# Exploring a minibinder for a YaeQ family protein

The target is a YaeQ family protein from Gammaproteobacteria.

Target sequence: MATKATVYKASVQVSDMDRNHYQSYDLTLALHPSETEERMMVRLAVFALLADEKEGGEQLSFTKGISTEDEPDLWQKNYSDEVLLWIELGQPDEKRLRKACGRAHNVVVVNYNDKSDIWWDQNKSKTSRFNNLRVLQFPESQVQALAKICTRSMQLNVTIQDGEMWISGELGECAMTPMWRGEQ

Starting binder: MVPVDDAEAELLRVIEEGRRAGADPERVEDLEAVLRQYVDKLRSLGHRESSEAALRLYQRAFRRFLAQ

The predicted pose of the binder on its target:
């Protein structure tokens, strides 16, 4: 059984025309032994979408993630060690949601797989209960396409316009249509 | 693959099309900076070519942005 993460490198150019945000990032991602490439690539897509969204913070960073219960998948902190943004992939239970929403100014749950719709149906009322919680969805088929452009050392170009993400790498390109669930 | 100089020329042409069509000068300036960052990144990494997919991505995004 593998006991350590596999290291991936990504040079990512983000051109987010909805936020007027244009930034290049050199990222190191650890693919944990129990993590799929799909999940890792979703972490990268979420990074591109939400990087530098909260003012006054350090750069959004990847954490130890699924290898520790005390950290999200990504977070952004300020220099006073307050968590401005807590990003949680998957299907967190209520105890996990309460911990995240109590710890961070803002929490984003990212739905990206075939369990997402059941989880959402069971948990959507909680978005009104936790006023700092939002739920972001990447459609599963688009996540599957995103995983196909993964390599150990990636050069990616990301554009975001009118809520649509386009991601281009050496192996091809894919489109993502992230949706904030329960928001009109 | 597309030579970096050719990709740059194609994207400059898209920007000029928008300028001639009356695009917002501030948006034109933003895209010139984006183009410069893209080209500078490729050259700093020693790449002499850009992917056709990346070029198409930027062409579509630039045209839509300048049409607003």
């Amino acid at each position: 059984m593998a006991t350590k993460a596999t290291v991936y490198k990504a040079s990512v150019q983000v051109s987010d025309m909805d936020r007027n945000h244009y930034q290049s990032y050199d990222l190191t991602l650890a693919l944990h032994p129990s993590e799929t490439e799909e999940r890792m690539m979703v972490r990268l897509a979420v990074f591109a979408l939400l990087a530098d969204e909260k003012e006054g913070g350090e750069q959004l960073s990847f954490t130890k993630g699924i290898s520790t219960e005390d950290e999200p998948d990504l977070w952004q902190k300020n220099y006073s060690d307050e968590v401005l943004l807590w990003i949680e992939l998957g299907q967190p239970d209520e105890k996990r949601l309460r911990k995240a929403c109590g710890r961070a100014h803002n929490v984003v749950v990212v739905n990206y797989n075939d369990k997402s719709d059941i989880w959402w149906d069971q948990n959507k009322s909680k978005t009104s209960r936790f006023n700092n919680l939002r739920v972001l969805q990447f459609p599963e088929s688009q996540v599957q396409a995103l995983a196909k452009i993964c390599t150990r050392s990636m050069q990616l170009n990301v554009t975001i316009q009118d809520g649509e993400m386009w991601i281009s790498g050496e192996l091809g390109e894919c489109a993502m249509t992230p949706m904030w669930r329960g928001e009109q | 693959m597309v030579p970096v100089d050719d990709a740059e020329a194609e994207l400059l042409r898209v920007i000029e099309e928008g300028r001639r069509a009356g695009a917002d000068p501030e948006r034109v300036e933003d895209l010139e900076a984006v183009l410069r960052q893209y080209v500078d990144k490729l050259r700093s990494l020693g790449h002499r070519e850009s992917s056709e997919a990346a070029l198409r991505l930027y062409q579509r995004a630039f045209r839509r942005f300048l049409a607003q």

All structures and binding effects here are computed predictions, with no experimental measurements behind them.

## His47→Gln/Ala61→Val

Problem: Binder His47 hydrogen-bonds to target Gln155, and binder Ala61 rests against target Met17 and Thr159. What happens with glutamine and valine in their places?

Solution: Predicted affinity decreases, so the start remains the running best. The mutant has no reliable pose to explain why.

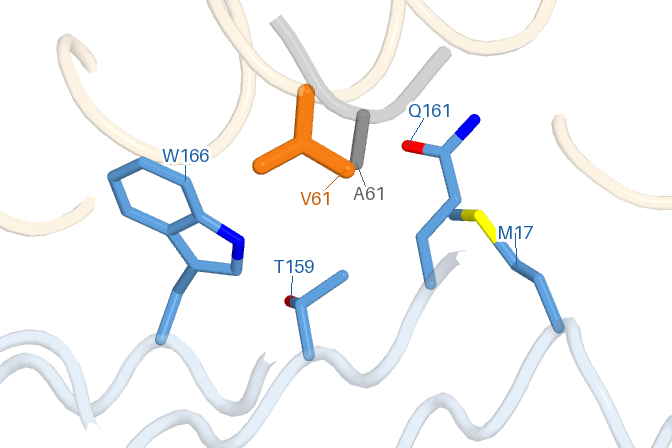
Ala61→Val near target Met17 and Thr159, with the old side chain gray, the new one orange and target residues blue. The close-ups each come from a single predicted structure, whose polar contacts are dashed; only those that persist from model to model count as bonds in the text.

## Leu42→His/Arg64→Leu

Problem: Binder Leu42 grazes target Gln155, while Arg64 hydrogen-bonds to target Gln161 and forms salt bridges with Asp162 and Glu164. How do histidine and leucine compare?

Solution: The mutant is inferior by the score. Its placement is uncertain, though leucine cannot form those salt bridges.

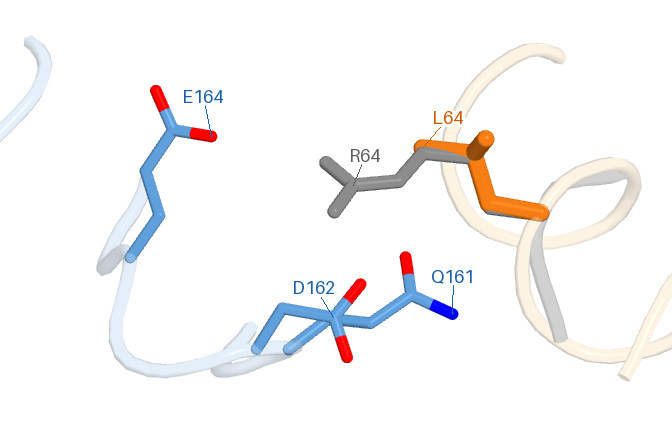
Arg64→Leu overlaid on the earlier pose, by target Gln161, Asp162 and Glu164.

## Ala53→Asn/Arg64→Ser

Problem: Binder Ala53 lightly touches target Ser168 and Glu173, and Arg64 pairs with the target's acids. Do small polar residues suit these spots?

Solution: Predicted affinity decreases. Without a dependable pose, neither change can be singled out.

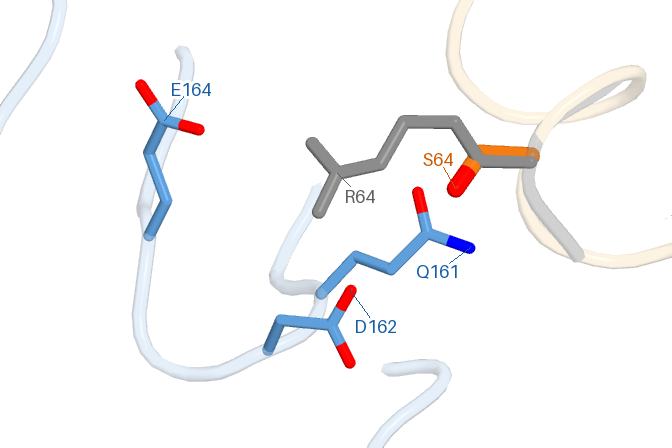
Arg64→Ser overlaid on the earlier pose, by target Asp162 and Glu164.

## Asp30→Ala/Gln37→Asn

Problem: On binder helix 2, Asp30 leans on target Tyr22, and Gln37 brushes target Gln13, Tyr22 and Gln23. What does shortening both do?

Solution: The result is inferior by the score, and its contacts are too uncertain to interpret.

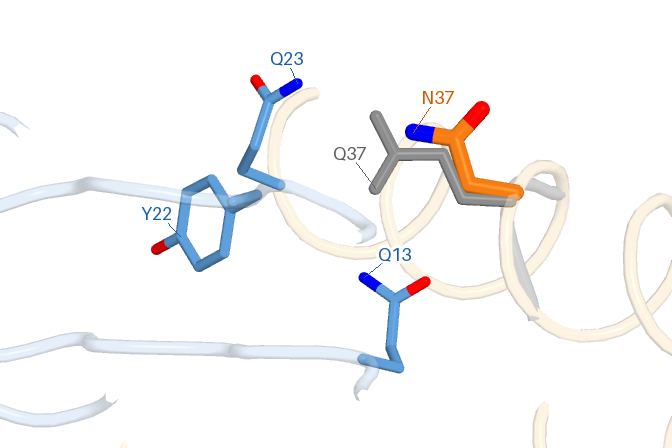
Gln37→Asn overlaid on the earlier pose, by target Gln13, Tyr22 and Gln23.

## Val34→Ala/Tyr58→Arg

Problem: Binder Val34 touches target Tyr22, while Tyr58 lies against target Asn157 and Thr159, hydrogen-bonding to the former. Can alanine and arginine substitute?

Solution: Predicted affinity decreases. Lost nonpolar packing may contribute, but no clear binding arrangement emerges.

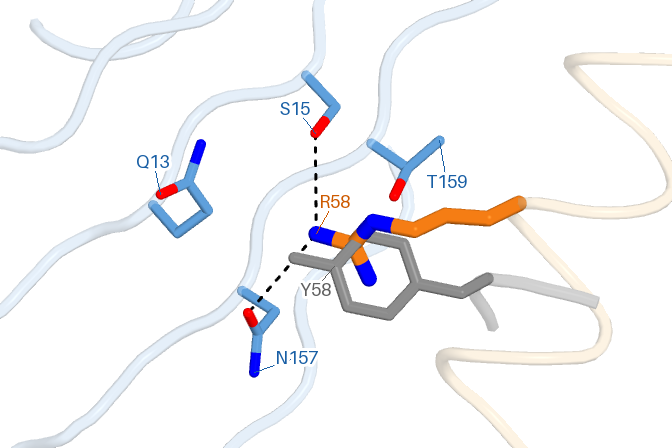
Tyr58→Arg near target Asn157 and Thr159.

## Ala53→Leu/Ala54→Thr

Problem: On binder helix 3, Ala53 skims target Ser168 and Glu173, and Ala54 makes a backbone hydrogen bond to that serine. How do larger residues fare?

Solution: They are inferior by the score. Crowding is possible, though the geometry is unresolved.

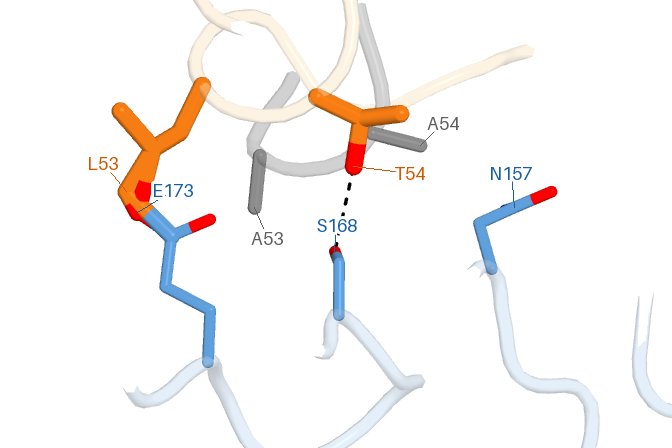
Ala53→Leu/Ala54→Thr near target Asn157, Ser168 and Glu173.

## Leu31→Gly/Ala53→Leu

Problem: Binder Leu31 just reaches target Met17, as Ala53 does target Ser168 and Glu173. What if they become glycine and leucine?

Solution: Predicted affinity decreases, with no trustworthy pose. Glycine may destabilize helix 2, but its effect is not isolated.

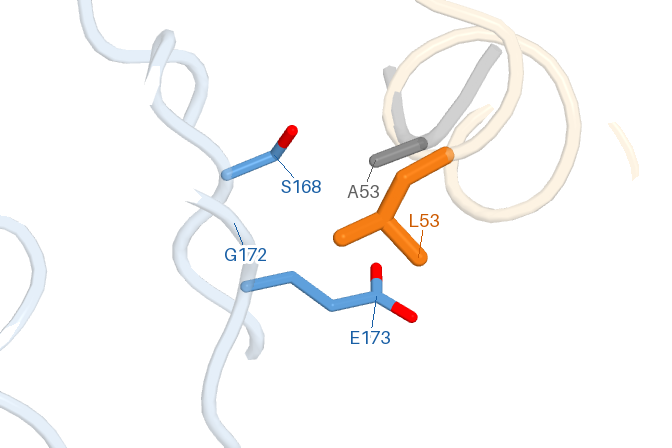
Ala53→Leu overlaid on the earlier pose, by target Ser168 and Glu173.

## Tyr58→His/Arg64→His

Problem: Binder Tyr58 meets target Asn157 and Thr159, and Arg64 meets target Gln161, Asp162 and Glu164. Can histidine fill both roles?

Solution: By the score, this mutant is inferior to the start. It cannot be placed confidently, leaving the cause open.

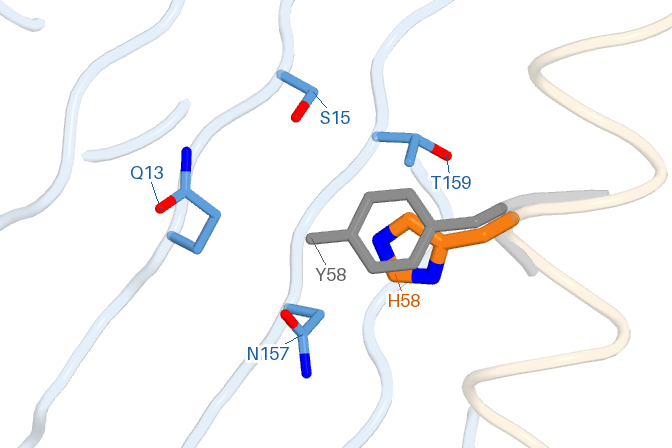
Tyr58→His overlaid on the earlier pose, by target Asn157 and Thr159.

## Lys41→Phe/Ser51→Pro

Problem: Lys41 on binder helix 2 forms a salt bridge with target Asp26, and loop residue Ser51 grazes target Ser168. What do phenylalanine and proline do?

Solution: Predicted affinity increases greatly, and both changes enter the running best. In a shifted pose, Phe41 covers target Gln155, Leu156, Asn157, Ser168 and Gly169, while Pro51 meets target Trp166 and Glu173. Binder Gln37 and Tyr38 gain hydrogen bonds to target Ser15 and Glu173, respectively, as binder Ala54 and Tyr58 lose their original ones.

The ring may suit the surface of these strands, and proline may stiffen the binder's loop, but their contributions are not separated here.

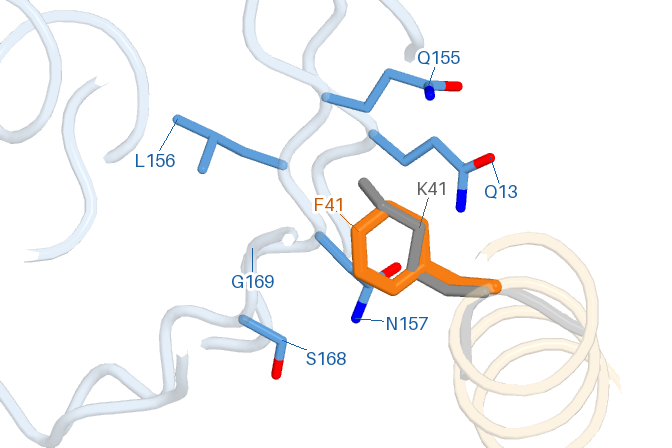
Lys41→Phe near target Gln155, Asn157 and Ser168, with the old binder overlaid on the new pose.

## Gln37→Asn/Leu57→Phe

Problem: Binder Gln37 now hydrogen-bonds to target Ser15, and Leu57 on helix 3 touches target Trp166. How do a shorter amide and an aromatic ring compare?

Solution: The mutant is superior by the score and becomes the running best. Asn37 rests on target Gln13, while Phe57 spans target Thr159, Glu164, Met165 and Trp166. Broader packing beside the tryptophan plausibly helps, though Asn37 may also contribute.

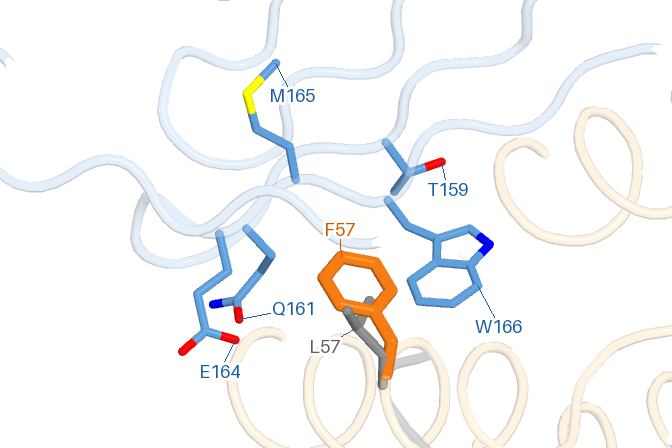
Leu57→Phe near target Thr159, Glu164, Met165 and Trp166.

## Leu12→Arg/Phe41→Ser

Problem: Leu12 on binder helix 1 makes no consistent contact, whereas Phe41 covers the strands around target Asn157 and Ser168. What follows from arginine and serine?

Solution: Predicted affinity is about unchanged, and the running best stays. Ser41 keeps only target Asn157. New packing may compensate: binder Asp30 meets target Tyr22, and binder Leu45 meets target Gln155 and Gly169.

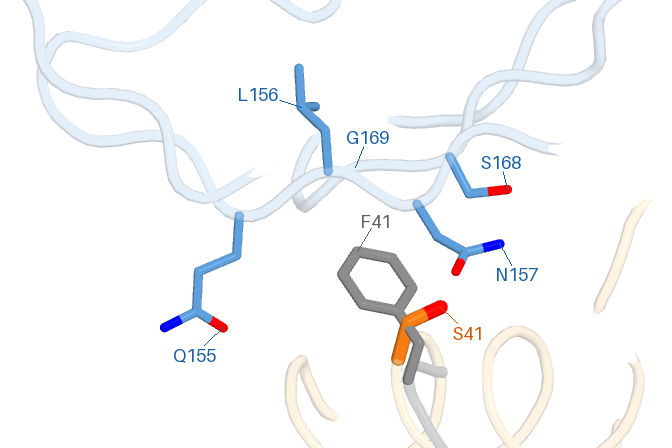
Phe41→Ser near target Gln155, Asn157 and Gly169.

## Ala53→Leu/Phe57→Met

Problem: Binder Ala53 and Phe57 share target Trp166, with the ring also reaching Thr159, Glu164 and Met165. Do leucine and methionine suit this patch?

Solution: Predicted affinity decreases sharply. Both still touch target Trp166, but Met57 trades the ring's other partners for target Ala175. A flexible chain may fit less well than a flat ring, or Leu53 may be too bulky.

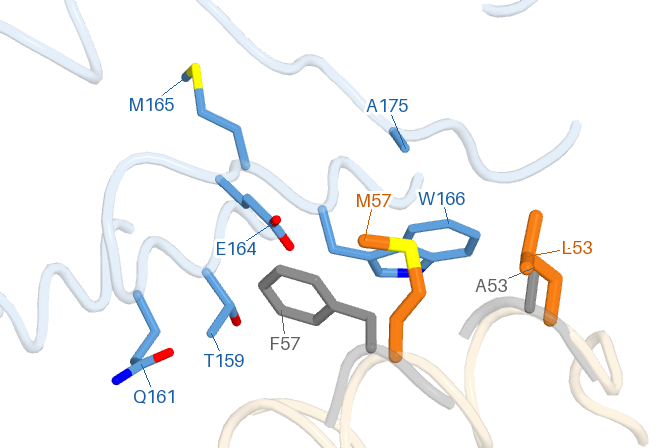
Ala53→Leu/Phe57→Met near target Thr159, Trp166 and Ala175.

## Phe41→Ser/Ala54→Gly

Problem: Binder Phe41 lies across the patch around target Asn157, and Ala54 touches target Trp166. What if both shrink?

Solution: The mutant is roughly level by the score and is not kept. Ser41 retains target Asn157, and Gly54 scarcely reaches target Trp166. Binder Tyr38, Leu42 and Leu45 pick up target Trp166, Glu173 and Gly169, respectively, perhaps offsetting the losses.

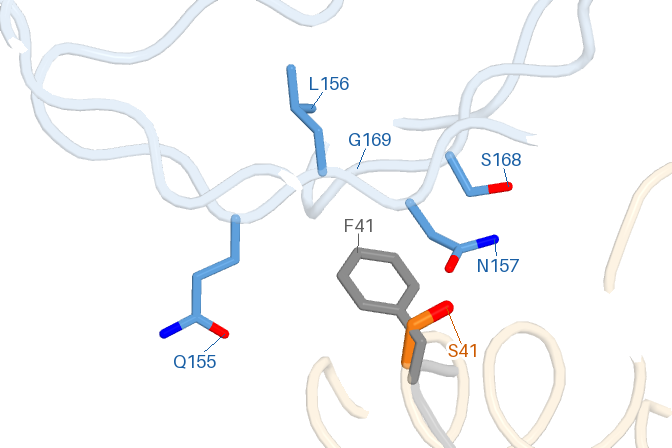
Phe41→Ser near target Asn157, Ser168 and Gly169.

## Val34→Arg/Arg64→Gln

Problem: Binder Val34 sits against target Met17 and Tyr22, while Arg64 pairs with target Asp162 and Glu164. What does relocating the positive charge do?

Solution: This mutant is far inferior by the score. In a different pose, Arg34 touches target Met17, forms a salt bridge with Asp18 and hydrogen-bonds to Gln161, while Gln64 only brushes target Glu164. A long, charged residue may disrupt valine's compact site, although both changes could matter.

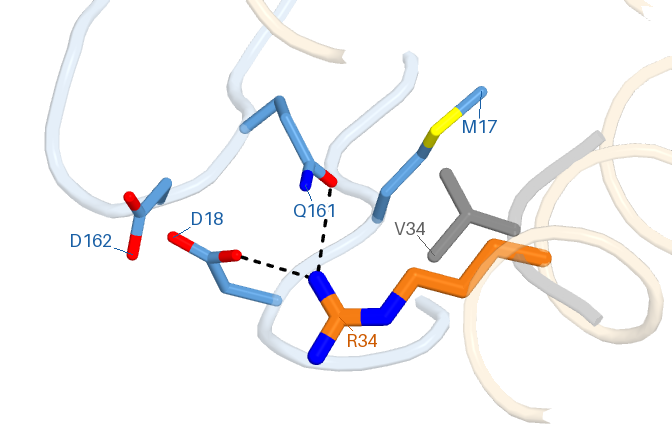
Val34→Arg near target Met17, Asp18 and Gln161, with the old binder overlaid on the new pose.

## Pro51→Lys/Phe57→His

Problem: Binder Pro51 touches target Glu173, and Phe57 covers the patch around target Trp166. How do lysine and histidine fare?

Solution: Predicted affinity decreases. Lys51 has no stable partner, and His57 keeps only target Trp166. The pose shifts, moving binder Tyr38 from target Glu173 to Ser15. A looser loop or the smaller, more polar ring could be responsible.

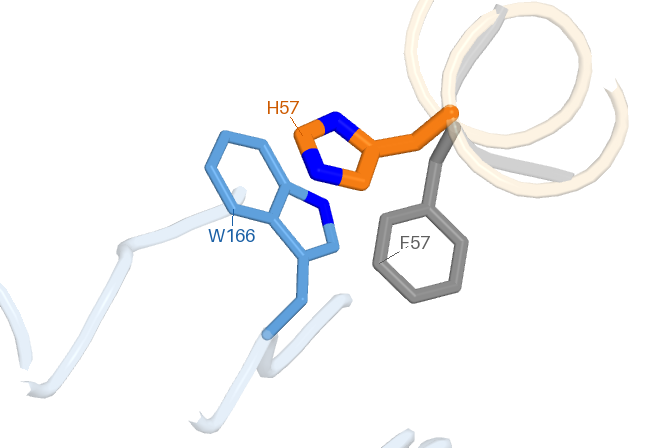
Phe57→His near target Trp166, with the old binder overlaid on the new pose.

## Asp30→Leu/Phe65→Trp

Problem: Binder Asp30 skims target Asn20 and Tyr22, and Phe65 rests on target Met17. Does more hydrophobic bulk matter?

Solution: Predicted affinity holds about steady, so the running best stands. Leu30 settles against target Tyr22 and Trp65 keeps target Met17, suggesting that extra bulk fits but adds little.

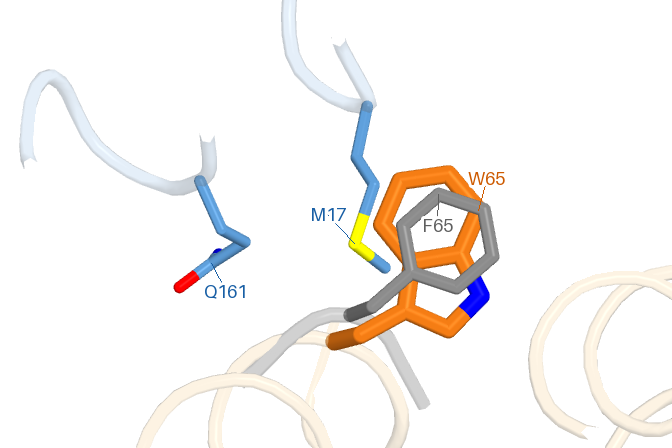
Phe65→Trp near target Met17 and Gln161.

## Ala53→Lys/Tyr58→Gln

Problem: Binder Ala53 and Tyr58 contact target Trp166, and the tyrosine also hydrogen-bonds to target Thr159. Can lysine and glutamine serve?

Solution: Predicted affinity decreases steeply. Lys53 still touches target Trp166, while Gln58 keeps the hydrogen bond but loses the tryptophan. Binder Tyr38 also loses target Glu173. Aromatic packing at 58 may matter, though Lys53 could share the blame.

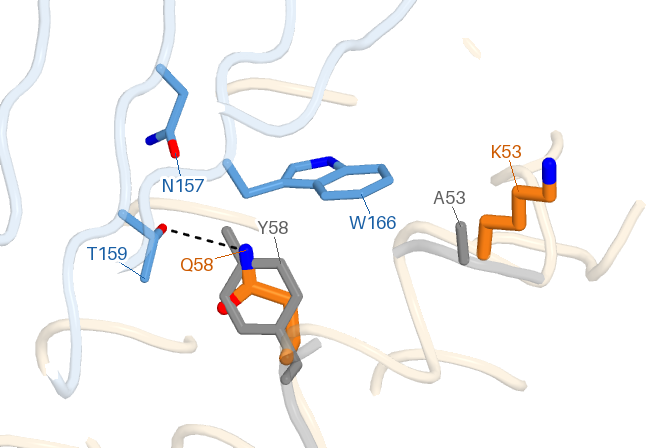
Ala53→Lys/Tyr58→Gln near target Thr159 and Trp166.

## Tyr38→Thr/Arg64→Gln

Problem: Binder Tyr38 hydrogen-bonds to target Glu173, and Arg64 bridges target Asp162 and Glu164. What happens with threonine and glutamine?

Solution: The mutant is comparable by the score and is not carried forward. Both new residues make only glancing contact. Binder Leu31, Val34 and Leu45 gain packing against target Met17, Ser15 and Gln155, respectively, which may compensate.

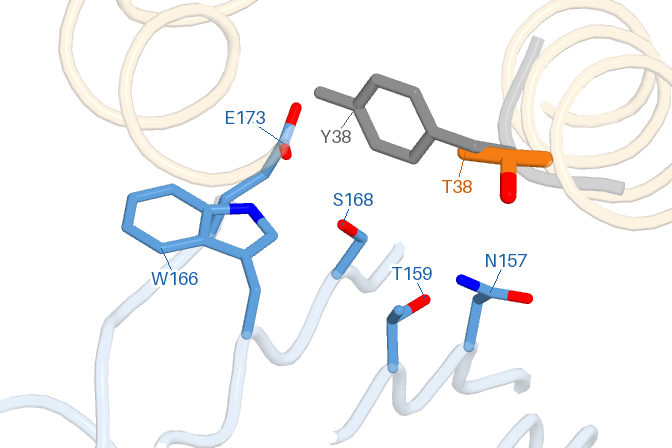
Tyr38→Thr near target Asn157, Thr159 and Glu173.

## What this target wants

The overall best carries Gln37→Asn/Lys41→Phe/Ser51→Pro/Leu57→Phe. It is far superior to the start by the score, with a confidently predicted interface.

Final binder: MVPVDDAEAELLRVIEEGRRAGADPERVEDLEAVLRNYVDFLRSLGHRESPEAALRFYQRAFRRFLAQ

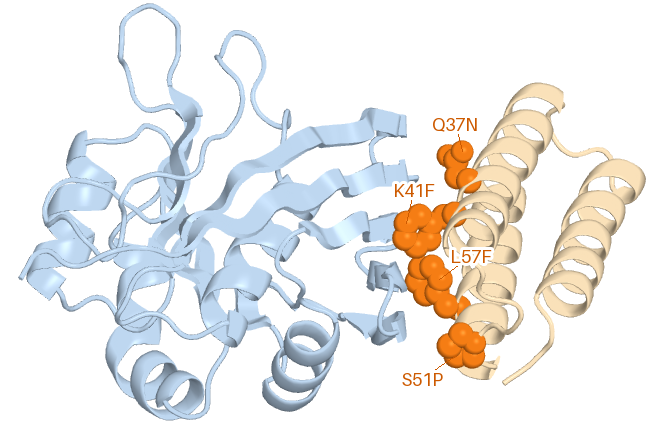
The final complex, with the target pale blue, the binder pale orange and changed side chains as orange spheres.

The predictions favor aromatic packing on the target's strands, with binder Phe57 and Tyr58 against target Thr159 and Trp166, and a small Ala53 alongside. They also favor compact Val34 against target Met17 and Tyr22, and Pro51 beside target Glu173. Binder Asn37 and Phe65 extend the interface to target Gln13 and Met17.

Binder Phe41, Tyr38 and Arg64 make convincing contacts, yet each is replaceable at little predicted cost in mutants that gain packing elsewhere. Context matters too: Gln37→Asn appears in both an inferior and a superior mutant.

The predictions argue against nonaromatic or more polar replacements at binder positions 57 and 58, larger residues at 53, arginine at 34 and lysine at 51. Because every mutant pairs two changes, each single-position preference remains an inference.